# A nanobody against a staphylococcal YolD-like protein

The starting design was a nanobody (VHH) whose loops rested on a helix and neighbouring surface of a YolD-like family protein from Staphylococcus.

Target sequence: MIPEKYERLEQYIQGQNKIEKPLLSEDQIENINDTLASKMIDNTLAKIQYFANGYIKSVQGIIHKVDTLDSVLYIYTDDVLMPVKLTDIYNIE

Starting design: QLQLVESGGGLVQAGGSMRLSCAASRNIFTNVMGWHRQAPGKQRELVAKILFIEPDYADSVKGRFTISRDNTKNTVYLQMNSLKVEDTAVYYCAARPPIAPGPYWGQGTQVTVSS

Folding the sequences together gives this model.
Amino acid sequence: MIPEKYERLEQYIQGQNKIEKPLLSEDQIENINDTLASKMIDNTLAKIQYFANGYIKSVQGIIHKVDTLDSVLYIYTDDVLMPVKLTDIYNIE
Amino acid sequence: QLQLVESGGGLVQAGGSMRLSCAASRNIFTNVMGWHRQAPGKQRELVAKILFIEPDYADSVKGRFTISRDNTKNTVYLQMNSLKVEDTAVYYCAARPPIAPGPYWGQGTQVTVSS
Repeated sequence: MIPEKYERLEQYIQGQNKIEKPLLSEDQIENINDTLASKMIDNTLAKIQYFANGYIKSVQGIIHKVDTLDSVLYIYTDDVLMPVKLTDIYNIE
Repeated sequence: QLQLVESGGGLVQAGGSMRLSCAASRNIFTNVMGWHRQAPGKQRELVAKILFIEPDYADSVKGRFTISRDNTKNTVYLQMNSLKVEDTAVYYCAARPPIAPGPYWGQGTQVTVSS
């Protein structure tokens, strides 16, 4: 029989790699909006970090457009057009 | 924080023209930019908005007003032609960035159309 203490430790270990969706400060959001604008104007390579399924993931490419009605950004990566939800964006560099 | 400063308002005779400007403190390229107006005793109403090069207008101003933007100057314009007394209002610039917290508002500029 595994003691209750050991079962809680195992659950803790298995869950420690996942995070909750981060809340961004106003300064972080303003910086993301500024960087997004610069990348689209200059048509330069962008690295987007975004939240998905408990992890911060990364995609790199050229930002194609922003659809404000659907709140989605489209980015070309490896010749594939990938959608990223604006509300999931953690950072753009 | 994005700041917006309107200018160009004043007194004009009916049938005349006026151009409003809105200077932004940050890059507005990806923002939905808009002009709203509020006449005394009325609710603020949308006049025109623009995203990139795609404008949209309230029915009451179609064919008379033109919204445009100059991204190199971070400035949005409202060209108002064939002005009517009913166009008298405080005109506000608005910006909605793709990611919250917006919308951001300017302080407004008075437009008075005399008969």

All structures and binding outcomes here were computed, not measured. Numbering is sequential along each chain and follows no antibody scheme.

CDR1 followed the helix from the target's acidic E30 and D34 to its nonpolar A37, M40 and I41. CDR2 also reached target M40, while CDR3 lay against target I29, N33, L36 and L86.

## CDR1 and CDR3 along the helix

Trial 1 made I99->L in CDR3, where isoleucine touched target I29 and L86 and its backbone hydrogen-bonded to N33. In this variant, the binder's predicted hold was essentially unchanged, and isoleucine stayed. Leucine traded target I29 for I32, suggesting that either aliphatic shape fitted.

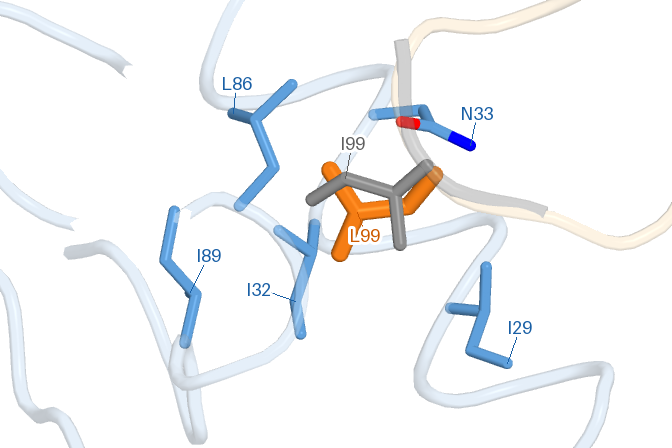
I99->L beside target I29, I32 and L86, with the old side chain gray, the new one orange and target residues blue. In every panel, a dashed line is a polar contact in that particular model; the text follows the consensus of the predictions, so the two can differ.

Trial 2 made N27->D at a CDR1 residue resting on target A37. Introduced into the working design, it produced a predicted loss in binding. No reliable pose emerged, but a carboxylate may be costly beside a nonpolar patch.

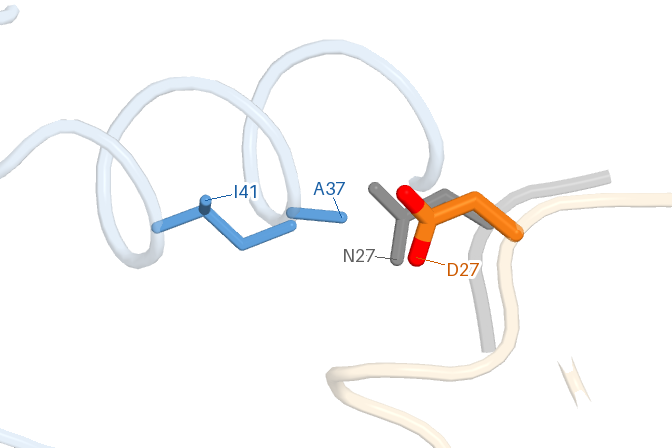
N27->D near target A37 and I41.

Trial 3 tested R26->K in CDR1, where arginine packed against and formed salt bridges with target E30 and D34. With lysine in place, the binder roughly matched the working design in the predictions, and arginine was retained. Both bridges survived, though the packing and binder Q1's backbone hydrogen bond to target E30 did not, so charge probably mattered most.

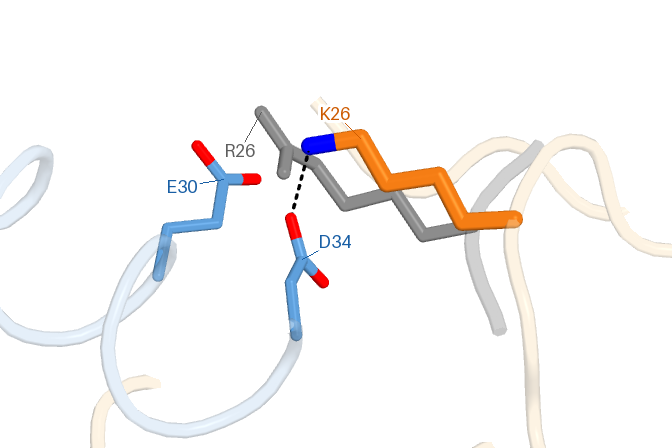
R26->K with target E30 and D34.

Trial 4 combined E54->Q, at a CDR2 position without steady contact, and P97->L, where CDR3 grazed target N33. The pair was expected to lower affinity. The pose was uncertain; losing proline may have loosened the loop, but neither substitution was tested alone.

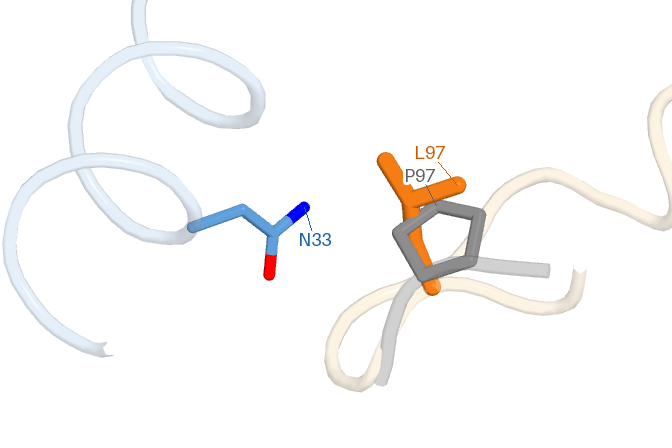
P97->L near target N33.

Trial 5 placed an aromatic ring where isoleucine met target I29 and L86, through I99->F. The binder's modelled hold was weaker. Phenylalanine reached target I32, N33 and I89 but left I29, and binder P98 lost its packing against target N33. The ring perhaps displaced the loop despite touching more of the target.

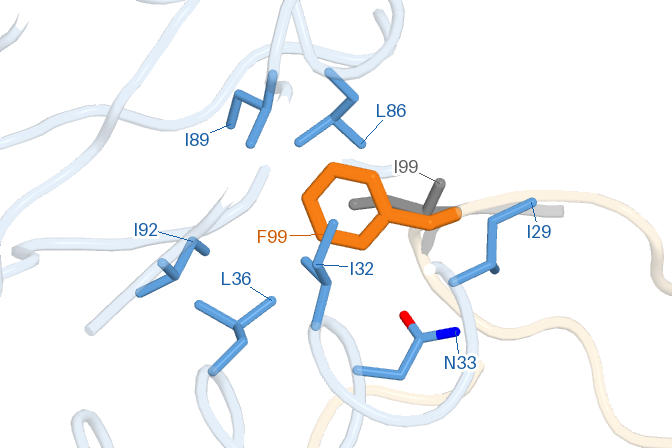
I99->F among target I29, I32, N33, L86 and I89.

Trial 6 paired R26->Q, at the salt bridges to target E30 and D34, with P97->I, at the light contact with target N33. Together they produced a large predicted loss in binding, with no dependable pose. Unlike lysine, glutamine cannot form salt bridges, although the proline substitution may have contributed too.

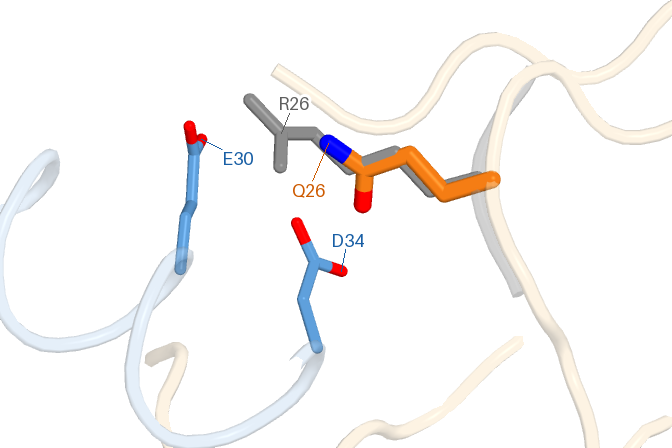
R26->Q with target E30 and D34, the variant overlaid on the earlier design's pose.

Trial 7 joined I99->T, at the contact with target I29 and L86, to A100->F, where alanine brushed target I29 and N33. The binder was predicted to fall far short of the working design and could not be placed reliably. Threonine offers less nonpolar surface, and phenylalanine may have crowded the helix.

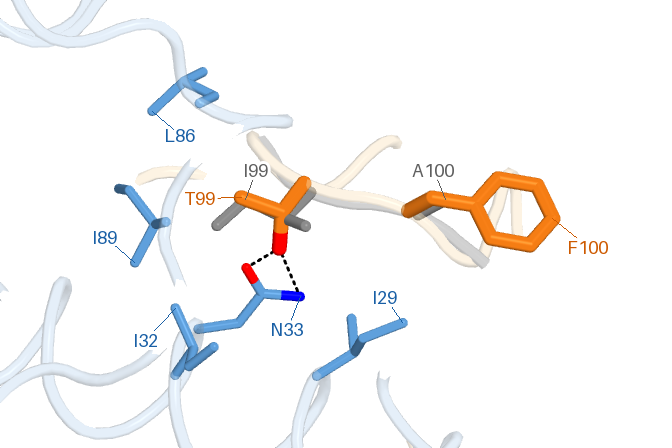
I99->T and A100->F near target I29, N33 and L86.

## The target's V66 to L69 segment and the adjoining helix

Trial 8 made L51->Y in CDR2, where leucine only skimmed target T68. The substitution was expected to raise affinity and entered the working design. Tyrosine lay against target T68 and hydrogen-bonded to the backbone of V66. Its length and hydroxyl probably supplied an interaction unavailable to leucine.

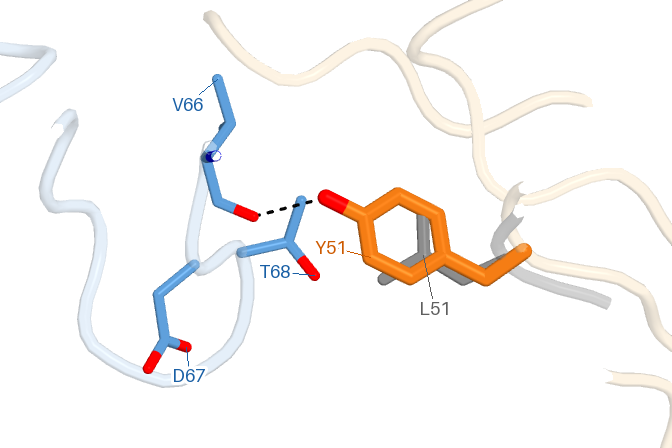
L51->Y beside target V66, D67 and T68.

Trial 9 combined F29->Q, at the CDR1 ring covering target M40 and I41, with Y51->F, at the hydrogen bond to target V66. The binder's predicted hold was far weaker, and its pose was unresolved. A nonpolar ring and a hydroxyl vanished together, so either loss could have been responsible.

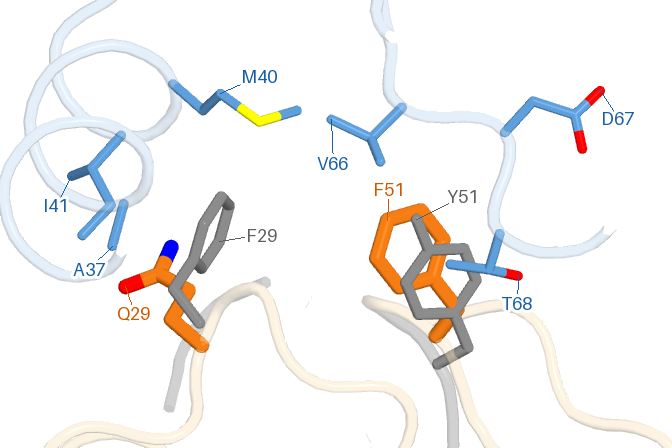
F29->Q and Y51->F with target M40, I41, V66 and T68.

Trial 10 made T30->V, where CDR1 touched target A37. It produced little net change in computed binding and was not kept. Valine added target L36, and binder I99 reached target I89. The two side chains' similar shapes may explain the tolerance.

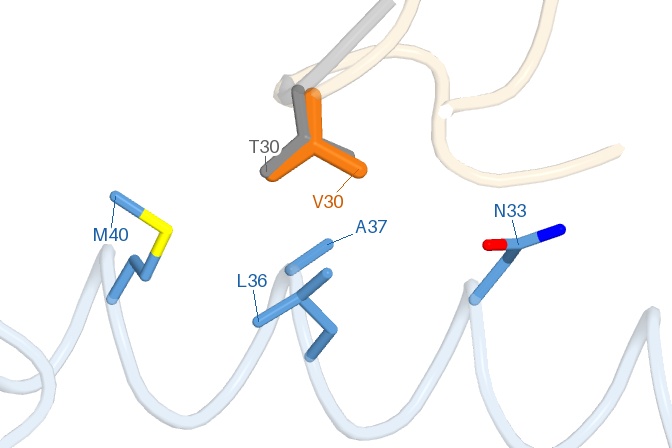
T30->V near target L36 and A37.

Trial 11 applied Y51->L, at the contact with target V66 and T68, and I99->G, at the contact with target I29 and L86. With both in place, the binder greatly underperformed the working design in the predictions. No trustworthy pose was obtained. Leucine presumably surrendered the earlier gain, while glycine removed a hydrophobic anchor.

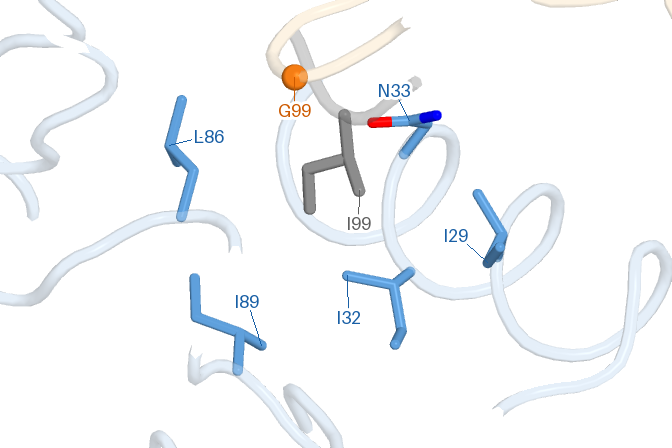
I99->G near target I29, I32 and L86, the variant overlaid on the earlier design's pose.

Trial 12 tested P98->T, where CDR3 pressed against target N33 and L36. This substitution alone was expected to lower affinity sharply. The pose was uncertain, but proline plausibly provided both nonpolar packing and a rigid backbone that positioned binder I99.

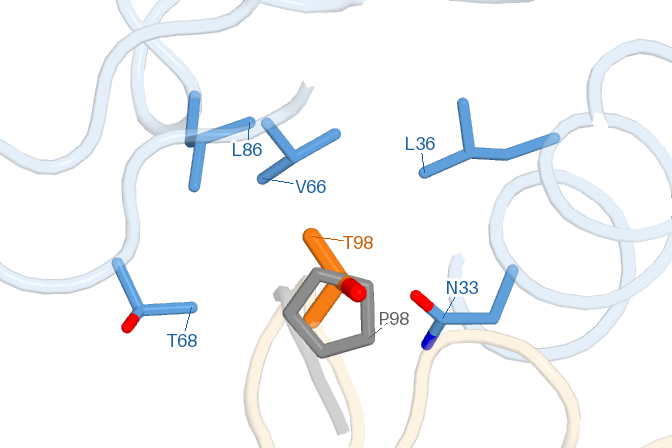
P98->T among target N33, L36, V66 and L86.

## CDR2 and the end of CDR1

Trial 13 made I53->D at a CDR2 position with no lasting target contact. The binder's predicted hold was stronger, and aspartate was carried forward. It made no steady contact either, but binder Y51 gained hydrogen bonds to the backbone and side chain of target T68, against which binder V32 now packed. The benefit was probably indirect, perhaps through loop shape.

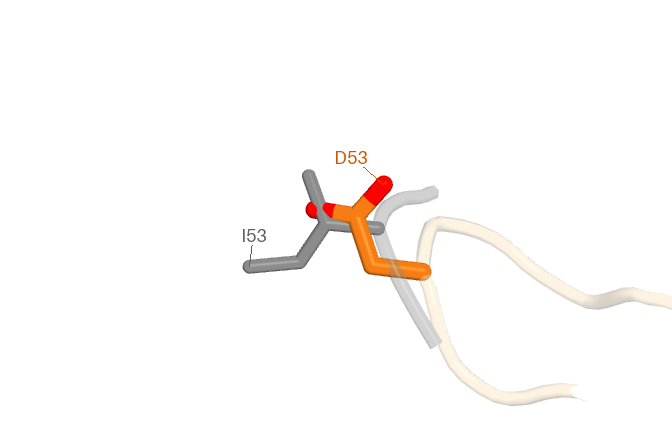
I53->D, with no target residue close enough to be drawn.

Trial 14 tried F52->W, where phenylalanine now lightly touched target M40 and V66. It produced a loss in modelled binding. Tryptophan settled against target M40, so the contacts did not explain the result.

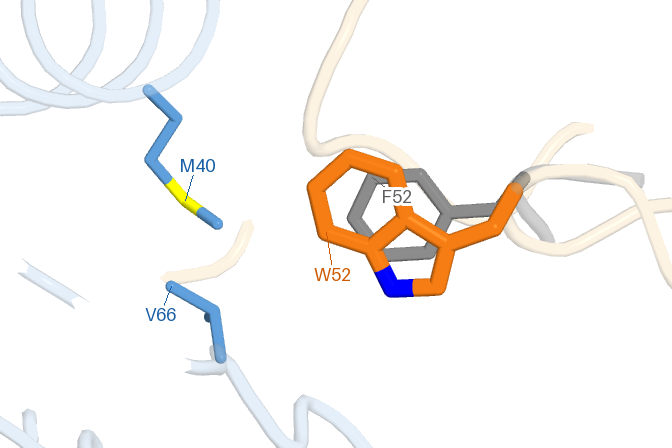
F52->W beside target M40 and V66.

Trial 15 combined N31->Y, at a position lacking steady contact, with V32->Y, where valine met target T68 and L69. The binder was predicted to outperform the working design, and both tyrosines were adopted. Y31 grazed target N33 and Y32 rested on target L69, while binder P101 left target I29. The rings may have filled the interface better, but their separate contributions were unknown.

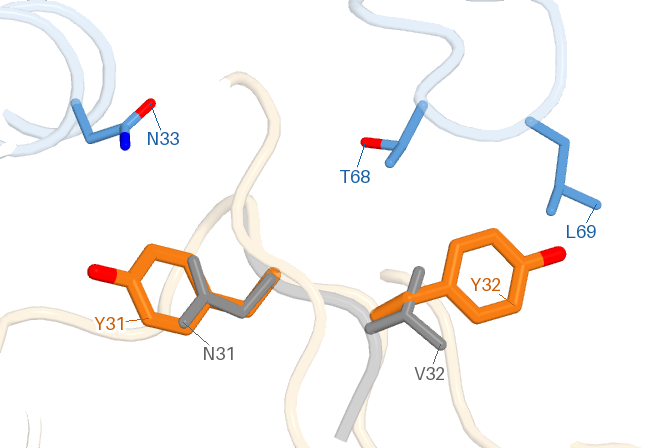
N31->Y and V32->Y with target N33, T68 and L69.

Trial 16 made Y51->R and P98->I. By then the tyrosine hydrogen-bonded to the target backbone from V66 to T68, and the proline contacted target L36, V66 and L86. The pair was expected to lower affinity greatly. No convincing pose remained, consistent with the earlier signs that both residues suited their sites closely.

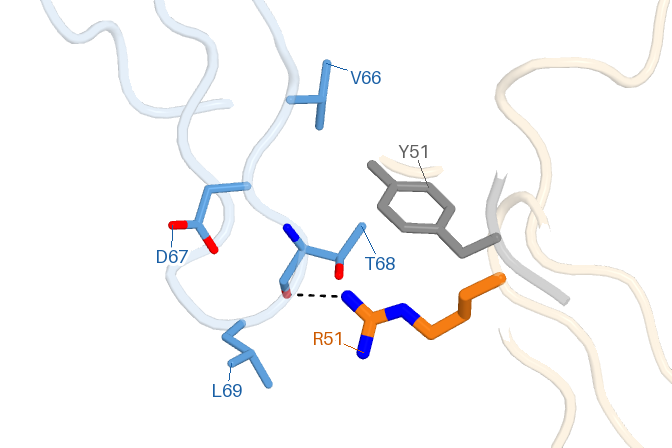
Y51->R near target V66, D67, T68 and L69.

## CDR3 near the start of the helix

Trial 17 made A100->N, where alanine now had no steady contact. The binder's computed hold was stronger, and asparagine joined the working design. It packed against target I29, possibly recovering surface that binder P101 had vacated.

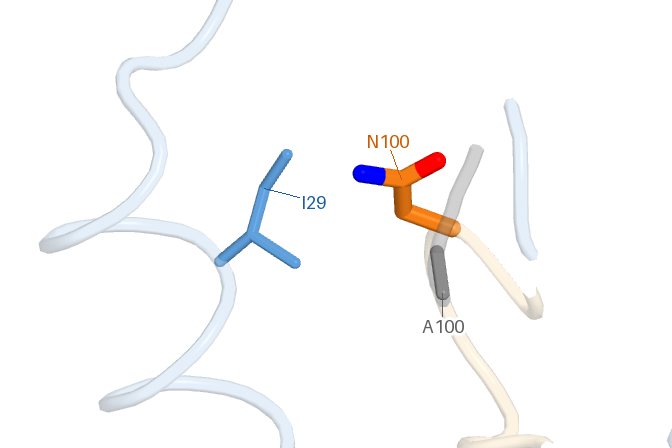
A100->N beside target I29.

Trial 18 tested P101->E at a proline in only marginal contact with target T68. It produced a predicted loss in binding and was set aside. Glutamate found no steady partner, binder P98 lost target L86, and binder I99 lost target I89. Proline had probably braced the loop for its neighbours.

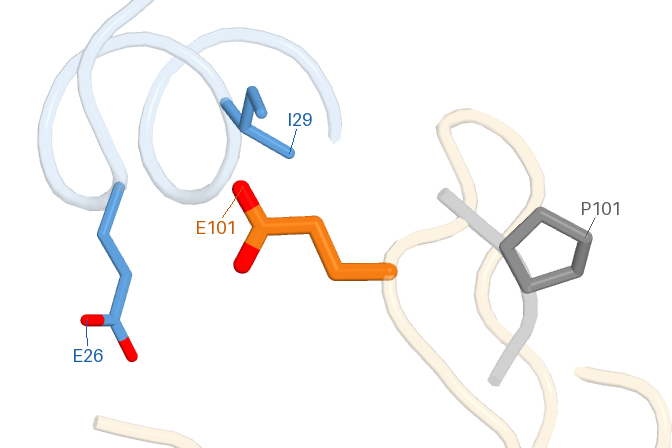
P101->E near target E26 and I29, the old binder overlaid on the new pose.

## The whole interface

The best design came from trial 17 and carried N31->Y, V32->Y, L51->Y, I53->D and A100->N. It was predicted to bind far better than the start, with a confidently modelled interface.

Final design: QLQLVESGGGLVQAGGSMRLSCAASRNIFTYYMGWHRQAPGKQRELVAKIYFDEPDYADSVKGRFTISRDNTKNTVYLQMNSLKVEDTAVYYCAARPPINPGPYWGQGTQVTVSS

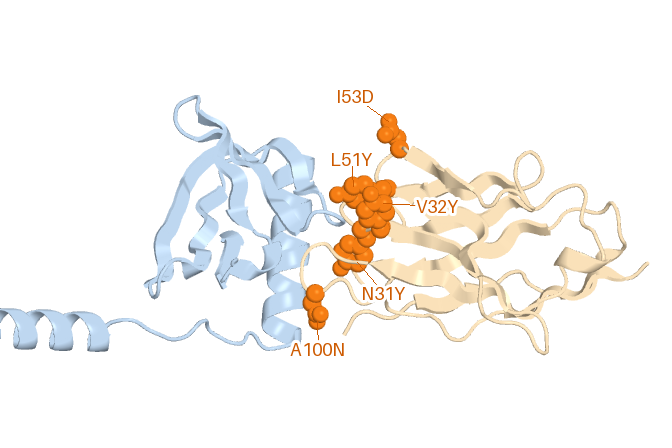
The final complex, with the target pale blue, the binder pale orange and side chains that differ from the start as orange spheres.

Along the helix, the predictions favored a positive charge at binder position 26 for target E30 and D34, and were consistent with a need for nonpolar F29 over target M40 and I41. In CDR3 they favored proline at 98 against target L36, V66 and L86, isoleucine or leucine at 99 among target I29, I32, L86 and I89, and asparagine at 100.

At the target's V66 to L69 segment, they favored a hydrogen-bonding tyrosine at binder position 51, accompanied by aspartate at 53 and the tyrosine pair at 31 and 32. They argued against acidic residues at 27 and 101, larger aromatic side chains at 52 and 99, and replacing the CDR3 prolines. Shrinking residue 99 or neutralizing residue 26 also fared poorly, though each was tried only alongside another substitution.